Substitutions in an antibody Fv against a DUF4258 protein

The surface this antibody covers is a set of lysine-rich strands, their adjoining loops and a neighbouring helical stretch, with aromatic and aliphatic side chains lying among the charges. It belongs to a DUF4258 domain-containing protein from the Patescibacteria group. All the structures and binding outcomes here are predicted, and none is measured.

Target sequence: MIHFTKYAEEKFDLLNKYKVYFTREQVEDAVKLPEKTGKKNGYLTARKDGIKVIYKREGNVIKIITFFPIK

Starting Fv: VH: QVQLQQSGPRLVRPSQTLSLTCAISGDSSPTNIYYYSWIRQSPSRGLEWLGRTILKESGLDDYAVSVKSRITVNPDTSRNQFTLQLNSVTPEDTALYYCARTVLDEEDDGEETDYWGQGTLVTVSS VL: QSALTQPASVSGSPGQSITISCTGTSSDIGDYDTVSWYQQHPDKAPKVLLYEVSKRASGVSSRFSGSKSGNTASLTISGLQAEDQADYHCSSWDDSGAYVFGGGTKLTVL

The two are predicted to dock like this:
């Protein structure tokens, strides 16, 4: 189960203002099938296709904290 | 400028619950992620991190092992504040309690604890 | 008994450089770049000086610099001034997701 925090939900609209158009499916795909993963500061990170996602795992639940474009 | 203003009782009886509030005022960047922590300081143990939470979403809490069974940090986004609850206190919980804000730099995962509250000295005594 | 080890005190004269060490393990300092340094004057809250080992917080003088080697992080204060007399604390995240502090160092400016 993947859950977007309220902060992460608001991130879609924020990025759209700067003409960055990510879909929920792209963010979820980056977490499910990442090209690169990491762990730092008690968070997990995943990168795919110019997207970096910061998330936590609590049991069977993945909580998306934020995401943003990367080069 | 950001300010973190603390409030709560200064004397708590053993076995009771210590409850402190941290109110946040001032500017935040909408492109940054912020989280909020409680940290305490005593002469015998120095600075000790207790836990953290994100204001907009409960259930993203992390707690120090030493207090995990007794602690809750709760956000209140409607009043732009968060609380510390520490149950079943003993004299060993006597300390100067701080709340603090941390900004997460999403690009390099850097974290800066950029603002601290003024501190609240809490004494646990009969 | 702090997770990170700092000297209890350090002293220096105005204009000199001093270094404060902060020693941990691979699980907190060695493998990660999450070290922060805080300055604390008497009866005041701590104030961040450095984060991510060597990044200066906004408004912090370039006289403050940080580095690490192996499991030891260092704070260096150059051009020591009277107002630098304070307690200094290091911190880091560890592998378990705990945020840990050093025991603090009292800097005296003679």

HC and LC denote the antibody's heavy and light chains, each numbered sequentially. At the start, CDR-H1 lies against target Y7 and L14, while CDR-H2 reaches target T5, K6 and N41. The acidic CDR-H3 pairs with target K11 and K52, and the LC meets target K39, K40 and N41. Each round modifies the best design so far, the template.

Round 1 combines HC Y35F with LC G97Y and scores above the starting design. HC Y35 only grazes target Y43, whereas the phenylalanine packs against it, perhaps because losing the hydroxyl lets the ring settle closer. LC Y97 finds no lasting partner, and LC D95 gains a salt bridge to target K39. Neither substitution is tested alone, and both enter the template.

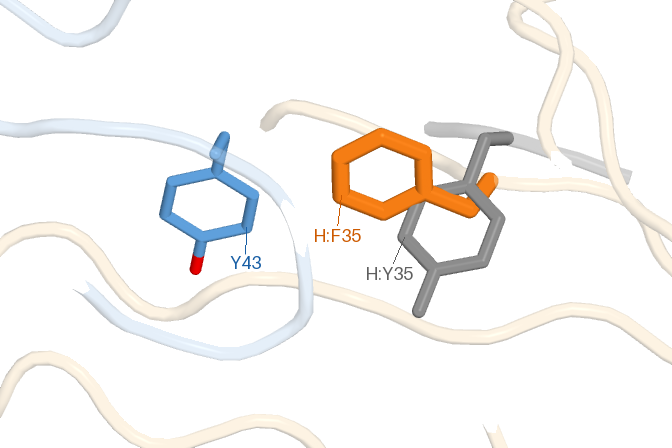
HC Y35F beside target Y43, with the old side chain gray, the new one orange and target residues blue. Each close-up shows one of several predicted models, with close polar atoms joined by dashes; only those that persist from model to model count as bonds in the text.

Round 2, HC R52I, is predicted to be very harmful. The CDR-H2 arginine hydrogen-bonds to the backbone of target N41, and with isoleucine there the antibody cannot be placed reliably. A short, branched hydrocarbon has neither the reach nor the donor groups for that bond, which may explain the loss.

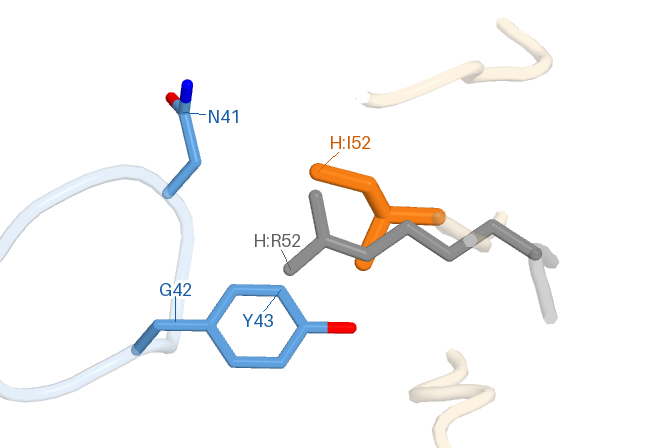
HC R52I with target N41, G42 and Y43.

In round 3, HC N32F/L60Q scores far below the template. Beforehand, HC N32 makes a backbone hydrogen bond to target Y7, and HC L60 rests on target I65. The variant has no dependable binding geometry, so the trouble could be the added bulk in CDR-H1, a polar amide replacing a hydrophobic contact, or both.

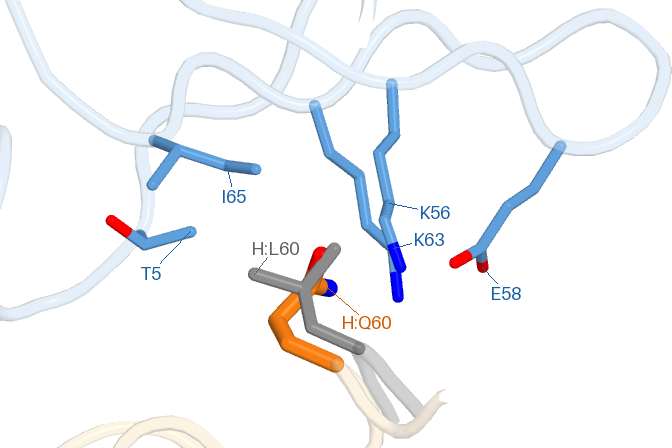
HC L60Q with target T5, K56, E58, K63 and I65.

Round 4 brings HC E57Q/G59N and LC W93D, which together are expected to reduce affinity sharply. In the template, HC E57 lies against target T5 and hydrogen-bonds to the target K6 backbone, HC G59 skims target E58 and K63, and LC W93 covers target N41 and G42. No trustworthy complex emerges afterwards. Trading a broad indole for a small carboxylate is one plausible cause.

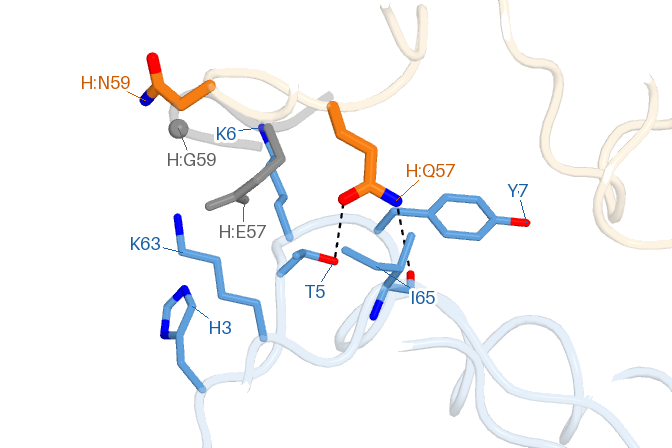
HC E57Q/G59N with target H3, T5, K6, Y7, K63 and I65.

HC I33F/R52K, in round 5, scores far below the template. HC I33 touches target Y7 and T66, and phenylalanine extends this to target Y43, I54, I65 and F68. The lysine keeps the hydrogen bond to target N41 and also leans on target Y43. However, HC F35 comes off that tyrosine, and the salt bridges from HC E106 to target K11 and from LC E52 to target K40 disappear. The extra packing seems to come at the expense of the wider fit.

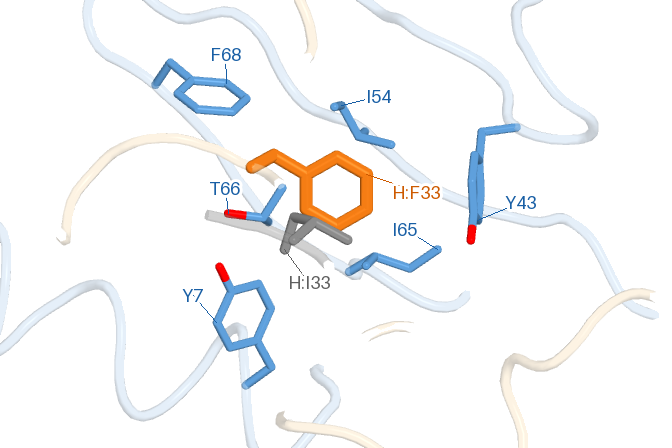
HC I33F among target Y7, Y43, I54, I65, T66 and F68.

Round 6 makes the single substitution LC D31G, which is expected to enhance affinity. The CDR-L1 aspartate has no stable contact, and the glycine merely brushes target K39. Elsewhere, new packing joins LC Y32 to target K40, HC L104 to target Y43 and HC I33 to target I65, though HC T31 leaves target L14. The benefit looks indirect, possibly from a more pliable loop. The template now carries LC G31.

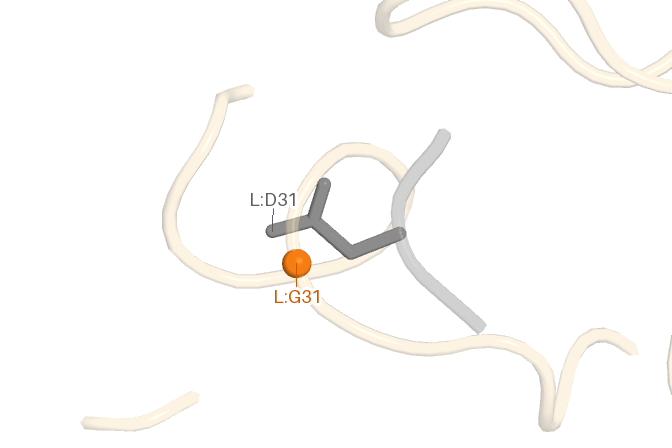
LC D31G, with no target residue near enough to be drawn.

Round 7 joins HC E107S to LC Y32G/A57P, and the combination is predicted to be helpful. The serine lightly touches target F68 and K71, where the glutamate had no regular partner. LC G32 gives up the tyrosine's packing on target K39 and K40, keeping only a glancing contact with the former, and LC position 57 stays off the target. HC T31 returns to target L14, HC F35 reaches target N41 and HC L104 meets target K40, while HC N32 loses its bond to target Y7 and HC I33 leaves target I65. Smaller side chains may let the loops reseat, but the credit cannot be divided. All three substitutions are kept.

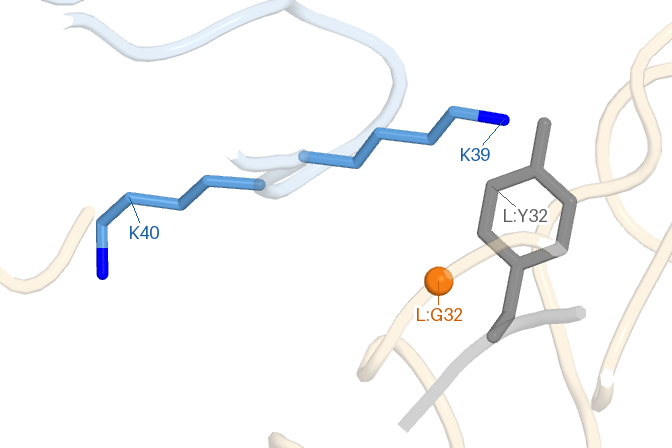
LC Y32G beside target K39 and K40.

With HC I33L/G59D and LC A98K, round 8 scores far below the new template. Leucine keeps the isoleucine's contact with target Y7 but not with target T66. HC D59 hardly reaches target K63, and LC K98 engages nothing, like the alanine before it. The hydrogen bond from HC E57 slips from the backbone of target K6 to that of target Y7, and the framework residue HC D62 loses its salt bridge to target K56, suggesting that the HC has shifted.

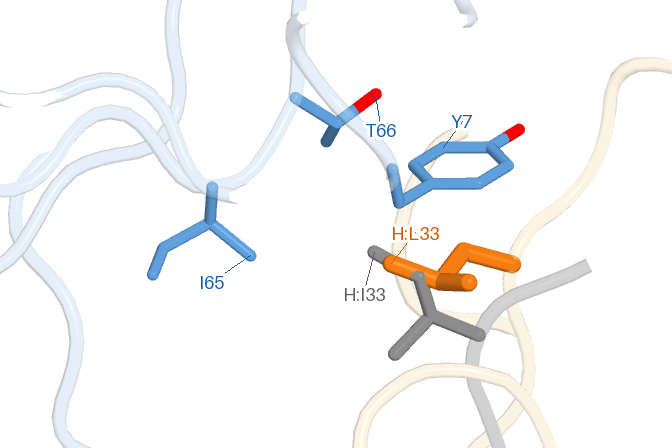
HC I33L with target Y7, I65 and T66.

Round 9, HC N32R/G59D/S107T, is expected to reduce affinity. This time the aspartate forms a salt bridge with target K63, which the glycine only skimmed. HC R32 and T107 remain marginal, near target Y7 and F68 respectively. The contacts do not explain the decline, but a new charge pair evidently does not guarantee a gain.

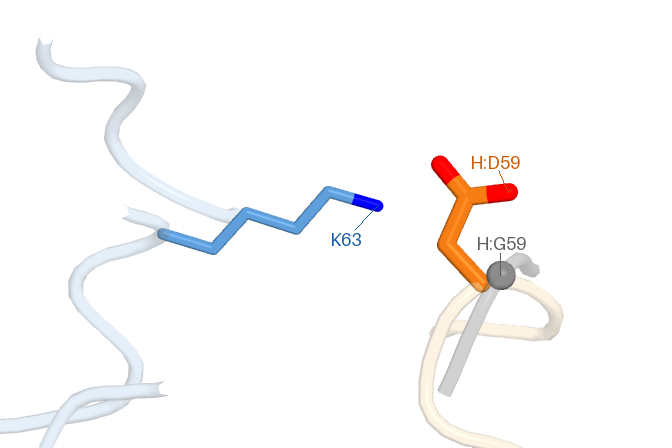
HC G59D beside target K63.

For round 10 the substitutions are HC E57S/S107D/D108I, and they are predicted to be severely harmful. In the template, HC E57 sits against target T5 and Y7 while bonding to the target K6 backbone, HC S107 is peripheral, and HC D108 bridges target K40 and K52. The variant's placement is too uncertain to read. Serine is probably too short to do the glutamate's job, and isoleucine offers the lysines no countercharge.

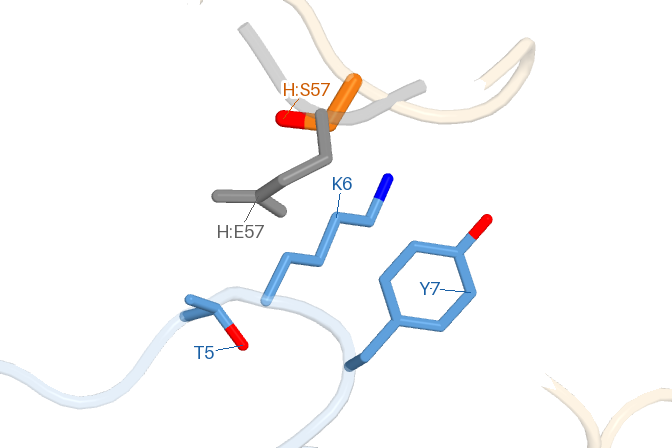
HC E57S with target T5, K6 and Y7, the variant laid onto the template's pose.

Round 11 pairs HC L104I with LC W93Y and scores far below the template. The CDR-H3 leucine is seated against target K40 and I54, whereas isoleucine only grazes target Y43 and I54. The tyrosine preserves the tryptophan's contacts with target N41 and G42 and adds a hydrogen bond to the latter's backbone. Meanwhile, hydrogen bonds from the HC D105 backbone to target K40 and from HC E106 to target T66 are lost. Branching nearer the main chain may disturb CDR-H3, although the tyrosine could also contribute.

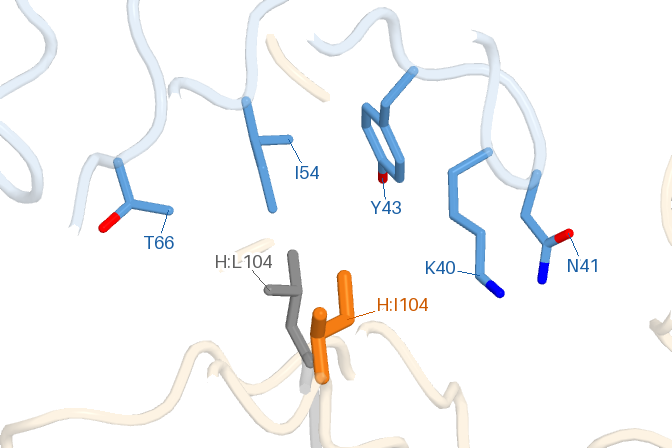
HC L104I among target K40, N41, Y43, I54 and T66.

A large drop in affinity is expected from HC D108N, the only substitution in round 12. The aspartate's salt bridges to target K40 and K52 vanish, and the asparagine holds on to nothing. HC D109 takes over target K52, but HC L104 and D105 both lose target K40. Since the two side chains are almost the same size, this is good evidence that the charge matters here.

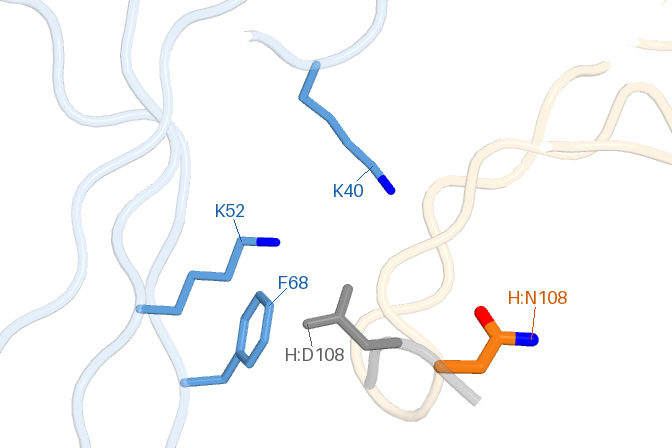
HC D108N with target K40, K52 and F68.

Round 13 tries HC T31L/S107D with LC G31D, a set predicted to be harmful. The leucine keeps the threonine's contact with target L14, adding packing on target Y18 and a backbone hydrogen bond to target Y7. HC D107 has no steady partner. The restored LC aspartate forms a salt bridge to target K39 in place of the glycine's backbone bond. These gains may be outweighed by losses elsewhere, as HC F35 leaves target N41, HC D105 leaves target K40 and LC T34 leaves target K39.

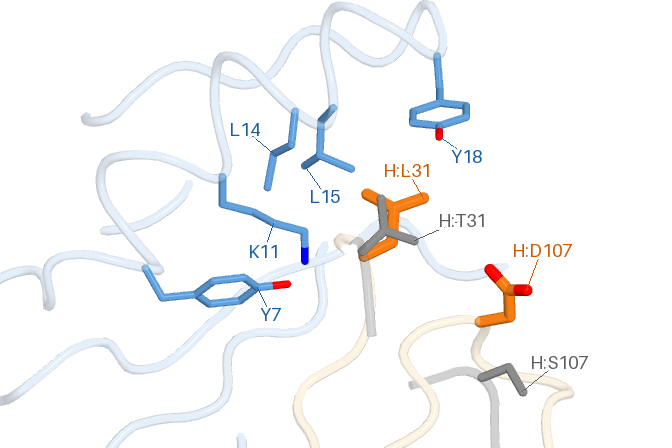
HC T31L/S107D with target Y7, K11, L14, L15 and Y18, the template laid onto the new pose.

In round 14, HC T31M/I33N with LC W93Y scores far below the template. Methionine spreads over target L14, L15 and Y18, the asparagine retains target Y7 but loses target T66, and the tyrosine still covers target N41 and G42. LC Y97 now lies on target G42, Y43 and K56, yet HC L104 and D105 release target K40. Once more, broader contact with the helix accompanies a poorer hold on that lysine.

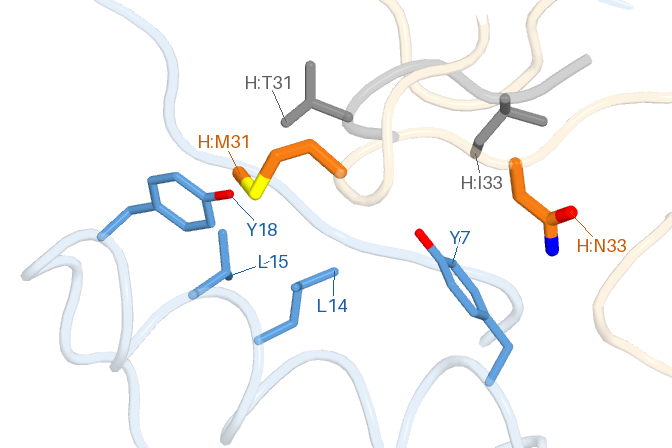
HC T31M/I33N with target Y7, L14, L15 and Y18, the template laid onto the new pose.

Round 15 introduces HC L55M and LC E52F, and is expected to reduce affinity greatly. HC position 55 makes no lasting contact before or after. LC E52, in CDR-L2, pairs with target K40, whereas phenylalanine finds no partner, and the HC D105 bond to the same lysine goes too. The missing carboxylate is the likelier cause, and a new salt bridge from HC K56 to target E10 does not make up the loss.

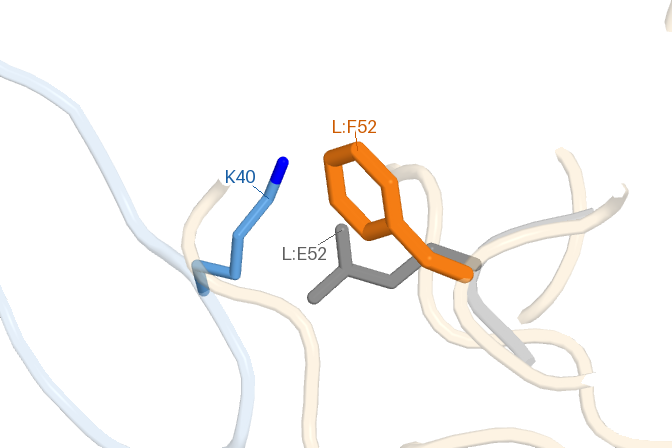
LC E52F beside target K40, the template laid onto the new pose.

The best design is the one from round 7, carrying HC Y35F/E107S and LC D31G/Y32G/A57P/G97Y. It scores far above the start, and its interface is predicted with confidence.

Final Fv: VH: QVQLQQSGPRLVRPSQTLSLTCAISGDSSPTNIYFYSWIRQSPSRGLEWLGRTILKESGLDDYAVSVKSRITVNPDTSRNQFTLQLNSVTPEDTALYYCARTVLDESDDGEETDYWGQGTLVTVSS VL: QSALTQPASVSGSPGQSITISCTGTSSDIGGGDTVSWYQQHPDKAPKVLLYEVSKRPSGVSSRFSGSKSGNTASLTISGLQAEDQADYHCSSWDDSYAYVFGGGTKLTVL

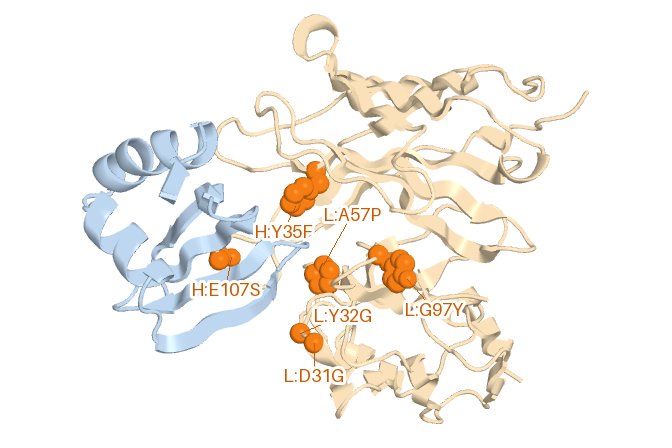
The whole final complex, with the target pale blue, the antibody pale orange and side chains that differ from the start as orange spheres.

Above all, the predictions favor well-placed carboxylates around target K40: HC D108, which also serves target K52, and LC E52, supported by HC L104 and the HC D105 backbone. Other acids in the best design pair with the surrounding lysines, HC E106 with target K11, HC D109 with target K71, HC D62 with target K56 and LC D95 with target K39. Along target N41 to Y43, the favored arrangement is a long hydrogen-bond donor, HC R52, with the aromatics HC F35 and LC W93. HC I33 on target Y7 and T66, HC E57 at the target K6 backbone and the hydrophobic HC L60 on target I65 also look worth keeping, though they are changed only in combinations.

At the rim, the predictions favor small residues, most clearly glycine at LC 31 and, less separably, LC G32 and HC S107. They argue against neutralizing the acids at target K40, against assuming that a conservative swap is safe, and against adding bulk or salt bridges at the edges if the contacts around target K40 and N41 suffer.